A nanobody against tail completion protein gp17 from Bacillaceae

Target sequence: MNQLVLSILEPLGVPVAFQTYTGDKTTYITFFEYNQQGALSADDEEIKTVHSLQVDVWSQGNYVQLVKDVKNAMKQAGFIRAFETEFYEDDTDYYHKVIRFNYVSDTE

Starting nanobody, numbered sequentially along the chain: DVQLQASGGGSVQAGGSLRLSCVASQNISYIQVLGWYRQVPGSQRERVALIRNAKIYYAGSVEGRFTISRDNAKNSIYLQMNNLKPEDSAVYYCRARNAQEYWGQGTQVTVSS

Modelled complex:
């Protein structure tokens, strides 16, 4: 999951970090998987897993196009957007876009 | 929903110390914004300390005296308050935010001169 998400988002041209960004850039992306849910088999065959992923876009500037690019890249990779919201932290001057996705994969 | 339970408040003499605790009902390892705020009657809540990702922010009035920390294994957020002053007297609230915002019920800190 982590390598897949990195491969989708790193081409967008900003730092991408799992869970926590520790660098000095003012626009960056973090992500984490917060829920993993078994989609049980029909019959005795294949079992599917539903992954719940949160992608966060953080910026002190305009991030409207970056958010659109994130949504498009994730959609093209087969992620389904489940929820989004945004916040502004006025004492640090940061915008924070929260986007949650679901992804179905084969269980090993 | 996440529920936050704040504790550790009390009465202390100026120059004393207190440690506030805030226990979450769910795993906080993925919570990206954690903080302590305080409020005196008739005023707005003010930020005392905040963790956003790896960065920590303090109000200027408490910097060097207060330390915020988290313990993901205990689902807990702490505020160590040293060299307390009468102006630190307030109700202290913990805050957690990721996709939604959650607040603790508050714990009273009273510092006597």

All structures and binding outcomes here are predictions drawn from modelled interfaces, and none was measured.

Trial 1. With Y57→F in CDR2, the predicted affinity stayed about where it was. The tyrosine had rested against T92 in a target loop, and phenylalanine did the same, so the hydroxyl apparently added little. The starting design remained the parent sequence.

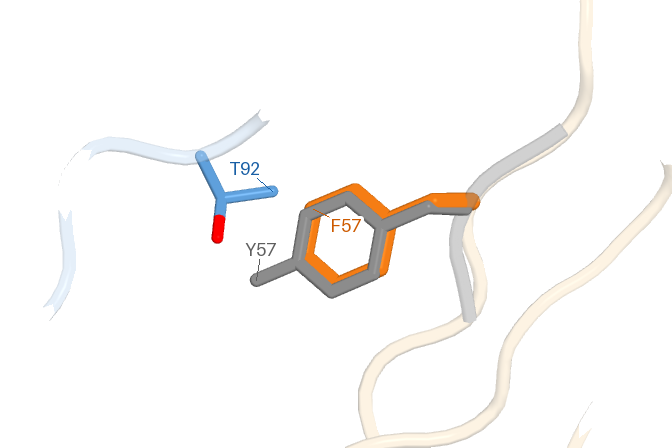
Y57→F beside target T92, with the old side chain in gray, the new one in orange and target residues in blue. Throughout, dashed lines are the polar contacts of just the one model drawn; a bond that most other predictions lack is treated as absent in the text.

Trial 2. For R97→S in CDR3, the prediction was worse binding. The arginine had lain against target F87, formed a salt bridge with E89 and hydrogen-bonded to H96. The serine variant could not be placed with confidence, so the lost contacts were only a plausible explanation. The swap was dropped.

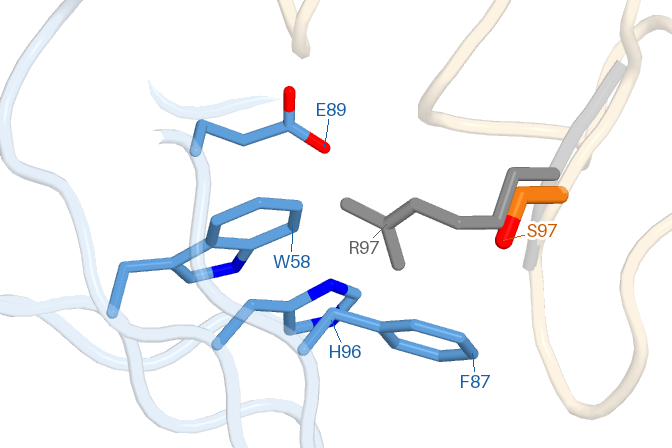
R97→S with target W58, F87, E89 and H96.

Trial 3. The model suggested that Q32→P in CDR1 left affinity higher than before. Glutamine had hydrogen-bonded to target Q54 and D56 and leaned on W58. Proline kept only the W58 contact, while binder R97 gained packing against target E89. A rigid, nonpolar ring may have suited the tryptophan and steadied the loop enough to outweigh the lost hydrogen bonds. This became the parent sequence.

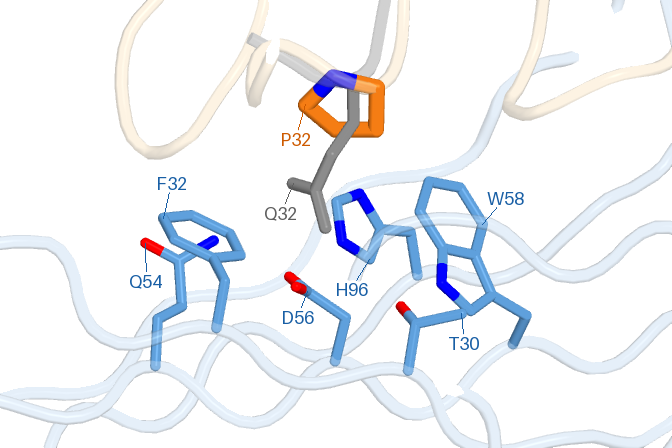
Q32→P with target Q54, D56, W58 and their neighbors.

Trial 4. Carrying A99→S in CDR3, the nanobody was predicted to bind more weakly than the parent sequence. Alanine had only grazed the target's strands around F83, V98 and R100. Serine met F83 and hydrogen-bonded to R100, but binder N98 lost its hydrogen bond to target Q54, and the salt bridge to target E89 passed from binder R95 to R52. The new contacts seemingly did not repay that rearrangement, and alanine stayed.

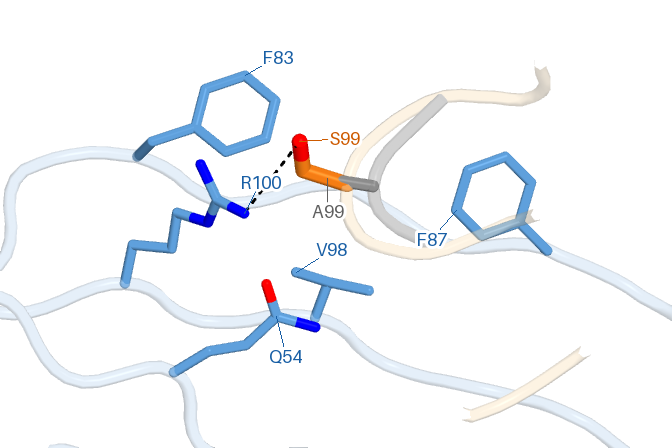
A99→S with target Q54, F83, F87, V98 and R100.

Trial 5. With N53→L in CDR2, the computed affinity was essentially unchanged. Asparagine had hydrogen-bonded to target Y28 and touched W58, whereas leucine lay against T20, Y28 and W58. Nonpolar contact appeared to make up for the hydrogen bond, and the parent sequence stood.

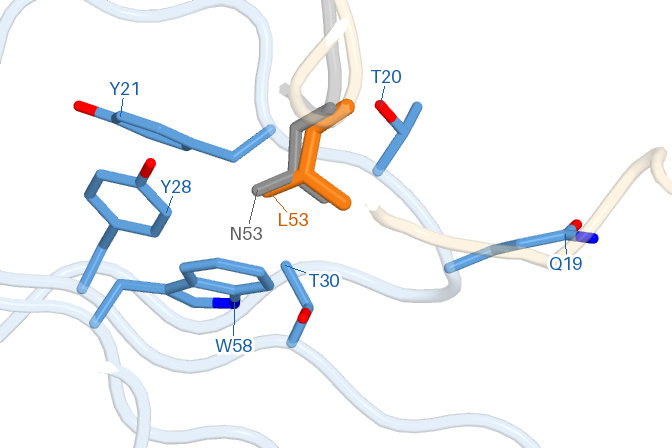
N53→L with target T20, Y28, W58 and their neighbors.

Trial 6. The forecast for A99→L was worse binding. Leucine reached target F83 and R100, which alanine had merely brushed, and R52 again replaced R95 in the binder's salt bridge to target E89. Polar and nonpolar replacements had both been set aside, suggesting that this spot had little room for anything larger than alanine.

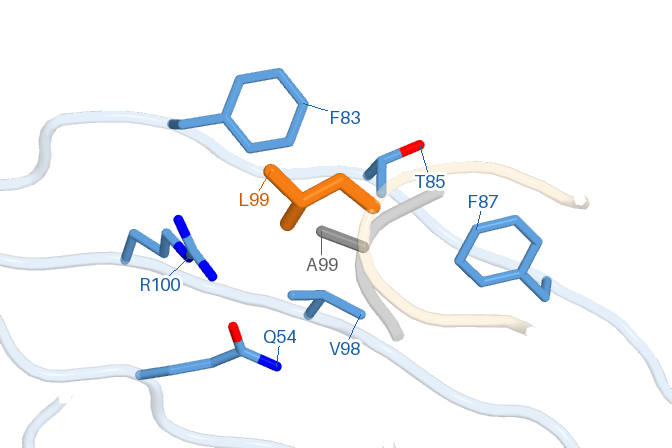
A99→L with target F83, R100 and the surrounding residues.

Trial 7. The model suggested that R97→S, now on the parent sequence containing P32, left affinity far lower. Serine made no persistent contact with the target, giving up arginine's hold on F87, E89 and H96, and binder R52 shifted its hydrogen bond from target Y28 to T92. Serine was presumably too short to span the gap, and it had no charge to offer the glutamate. Arginine stayed.

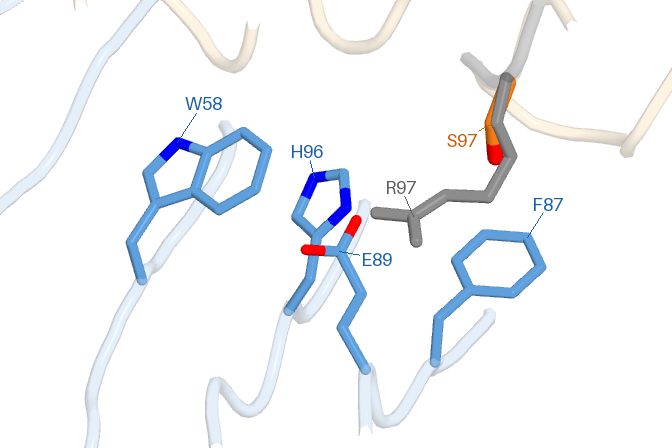
R97→S in the P32 background, with target W58, F87, E89 and H96.

Trial 8. Carrying R97→H, the nanobody was expected to be a far weaker binder than the parent sequence. Histidine still touched target F87 but engaged neither E89 nor H96, and binder R52 took over from R95 at E89. A shorter, mostly neutral ring was probably a poor substitute for arginine's long, charged side chain, and it was not kept.

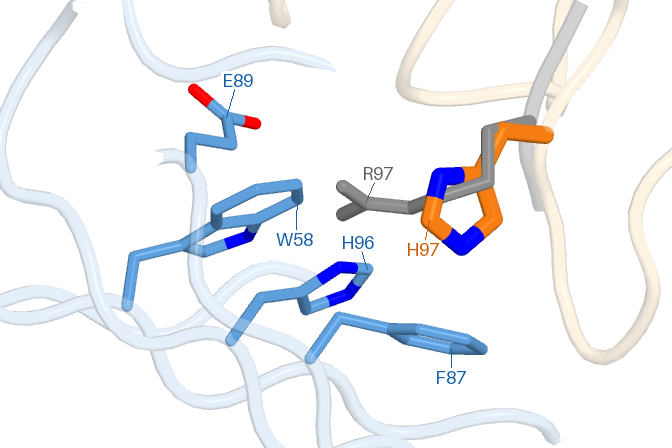
R97→H with target W58, F87, E89 and H96.

Trial 9. With R97→K, the predicted affinity fell sharply. Lysine preserved the contact with target F87 and the salt bridge to E89, but lost the packing against E89 and H96 and the hydrogen bond to H96. Positive charge alone therefore seemed insufficient, and arginine's flat guanidinium group, which can bond in several directions at once, probably mattered too. The swap was discarded.

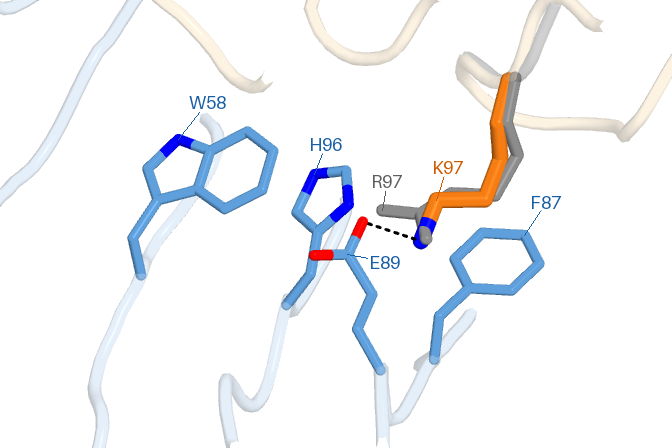
R97→K with target W58, F87, E89 and H96.

Trial 10. For A54→Y in CDR2, the model pointed to worse binding. Alanine had sat against T22 in a target loop. Tyrosine kept that contact, reached Y21 and hydrogen-bonded to the backbone of T22. These additions did not explain the decline, and the parent sequence was retained.

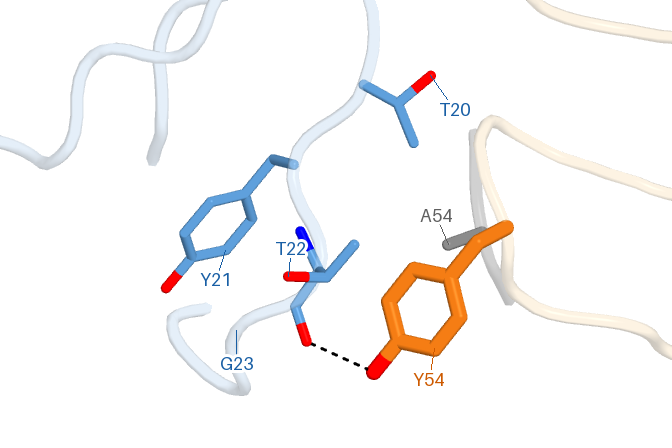
A54→Y with target T20, Y21, T22 and G23.

Trial 11. The model suggested that K55→Q in CDR2 left affinity roughly where it was. Lysine had only skimmed target G23 and D24, and glutamine was similarly peripheral near G23 and Y94. Binder R97 lost its packing against target E89, and R52 replaced R95 in the salt bridge there, so that exchange was not necessarily costly in itself. The swap was not carried forward.

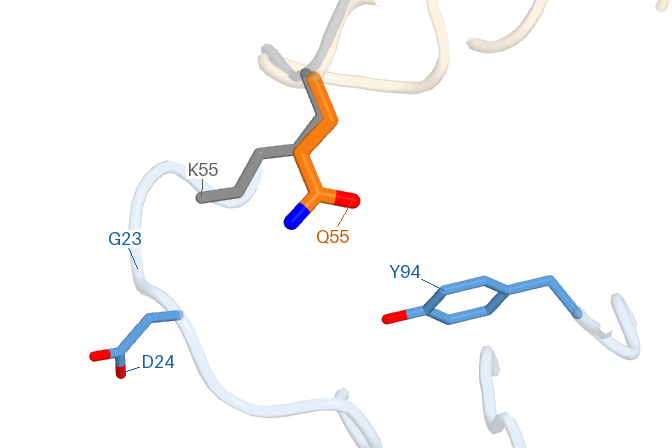
K55→Q with target G23, D24 and Y94.

Trial 12. Carrying R97→T, the nanobody was predicted to be weaker than the parent sequence. Threonine held on to target F87 but not E89 or H96, which likely accounted for the loss. Binder A99 settled against target R100, though the contacts did not clearly show why this drop was milder than with lysine or histidine. Arginine again stayed.

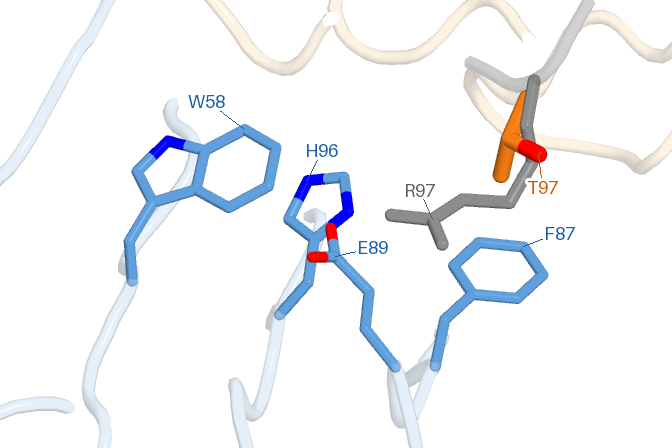
R97→T with target W58, F87, E89 and H96.

Trial 13. With N53→I, the computed affinity dropped steeply. Isoleucine touched target T20, T30 and W58 but lost Y28, which both asparagine and leucine had engaged. Binder A54 also left target T22, and binder N98 lost its bond to target Q54, despite new CDR3 contacts with F83, F87 and R100. Since leucine had been tolerated, isoleucine's branching next to the backbone may have shifted the fit. The swap was dropped.

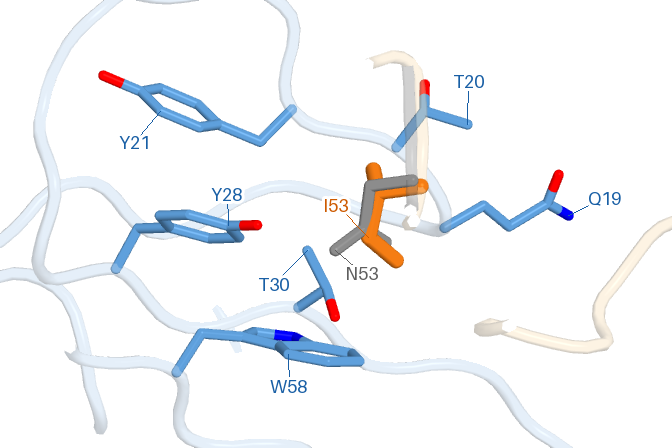
N53→I with target T20, Y28, T30, W58 and their neighbors.

Trial 14. The prediction for R97→D was far worse binding. Aspartate retained only the contact with target F87 and brought a negative charge near E89, where repulsion would be expected. The binder also lost R52's hydrogen bond to target Y28 and R95's salt bridge. New contacts from binder P32 to target H96 and from R52 to E89 evidently did not compensate, and the parent sequence stood.

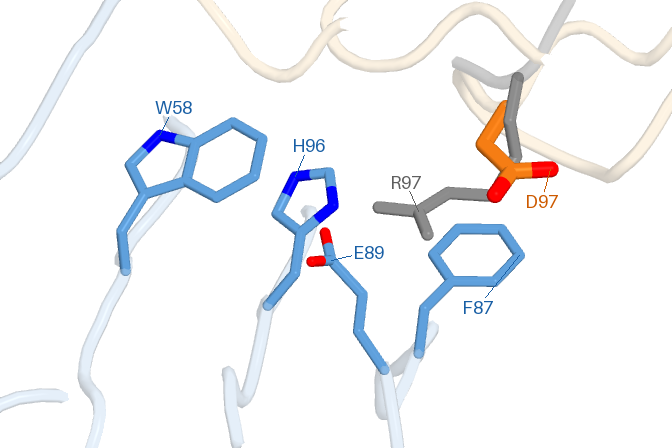
R97→D with target W58, F87, E89 and H96.

Trial 15. The model suggested that Y30→D in CDR1 left affinity much lower than before. Tyrosine had lain against target F32. Aspartate still touched it and added a hydrogen bond to Q19, but a small carboxylate was probably a poor partner for that aromatic ring. CDR3 contacts shifted too, with binder N98 losing target Q54 and binder R95 losing E89. Tyrosine stayed.

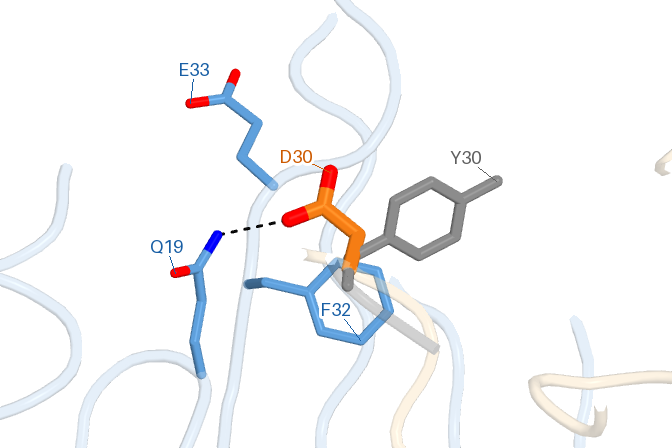
Y30→D with target Q19, F32 and E33.

Trial 16. Carrying A54→Q, the nanobody was expected to bind more weakly than the parent sequence. The glutamine added target T20 to alanine's contact with T22. As with tyrosine, extra contact brought no benefit, hinting that a small residue fitted best against this target loop. The swap was not kept.

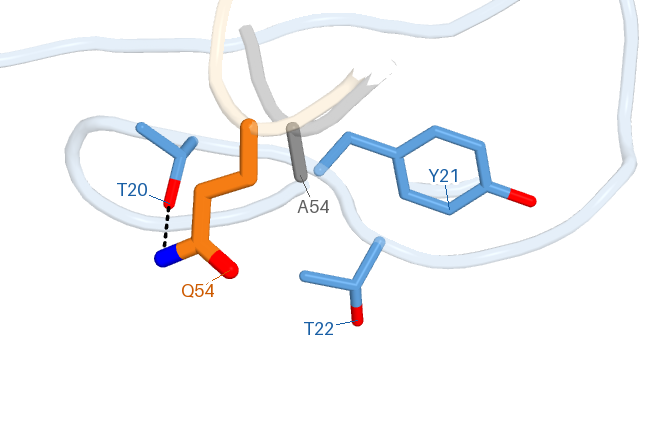
A54→Q with target T20, Y21 and T22.

Trial 17. With R52→L in CDR2, the predicted affinity rose. Arginine had hydrogen-bonded to target Y28 and lain against W58 and Y94. Leucine gave up the hydrogen bond, kept both aromatic contacts and added E89 and T92, while binder V33 also came against E89. A compact hydrophobic side chain probably filled this aromatic patch better, and it could not compete with binder R95 for the glutamate. The swap was kept.

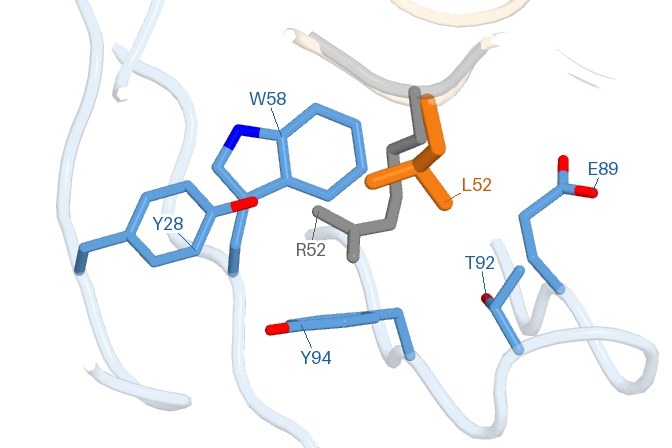
R52→L with target Y28, W58, E89, T92 and Y94.

The best design overall carried Q32→P and R52→L. It was predicted to bind far better than the starting nanobody, and its interface was modelled with confidence.

Final sequence: DVQLQASGGGSVQAGGSLRLSCVASQNISYIPVLGWYRQVPGSQRERVALILNAKIYYAGSVEGRFTISRDNAKNSIYLQMNNLKPEDSAVYYCRARNAQEYWGQGTQVTVSS

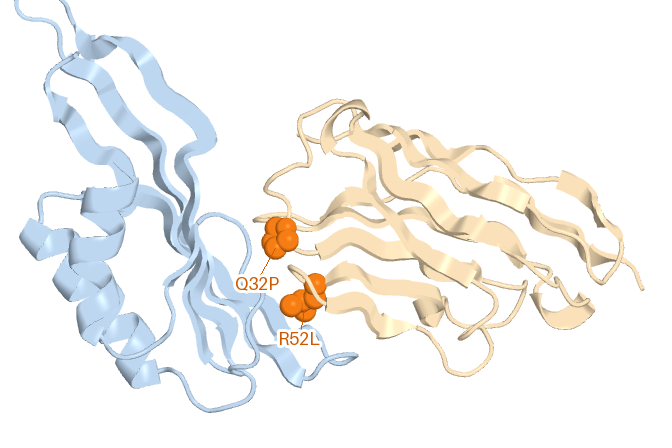
The final complex, with the target in pale blue, the binder in pale orange and the side chains that differ from the start as orange spheres.

Against this target, the predictions favored compact, nonpolar side chains around W58 and Y94, supplied by binder P32 and L52, even at the price of hydrogen bonds. They strongly favored arginine at binder position 97, spanning target F87, E89 and H96, and no replacement tried matched it. They also preferred binder Y30 against target F32. Salt bridges from binder R95 to target E89 and from framework R47 to target D91, along with binder N98's hydrogen bond to target Q54, completed the polar part of the interface, although those binder residues were never swapped.

Binder position 53 accepted asparagine or leucine, both of which engaged target Y28, while position 55 tolerated glutamine and position 57 phenylalanine. The predictions argued against isoleucine at binder position 53, aspartate at 30 or 97, and enlarging the alanines at 54 and 99, where added contacts came with weaker modelled binding.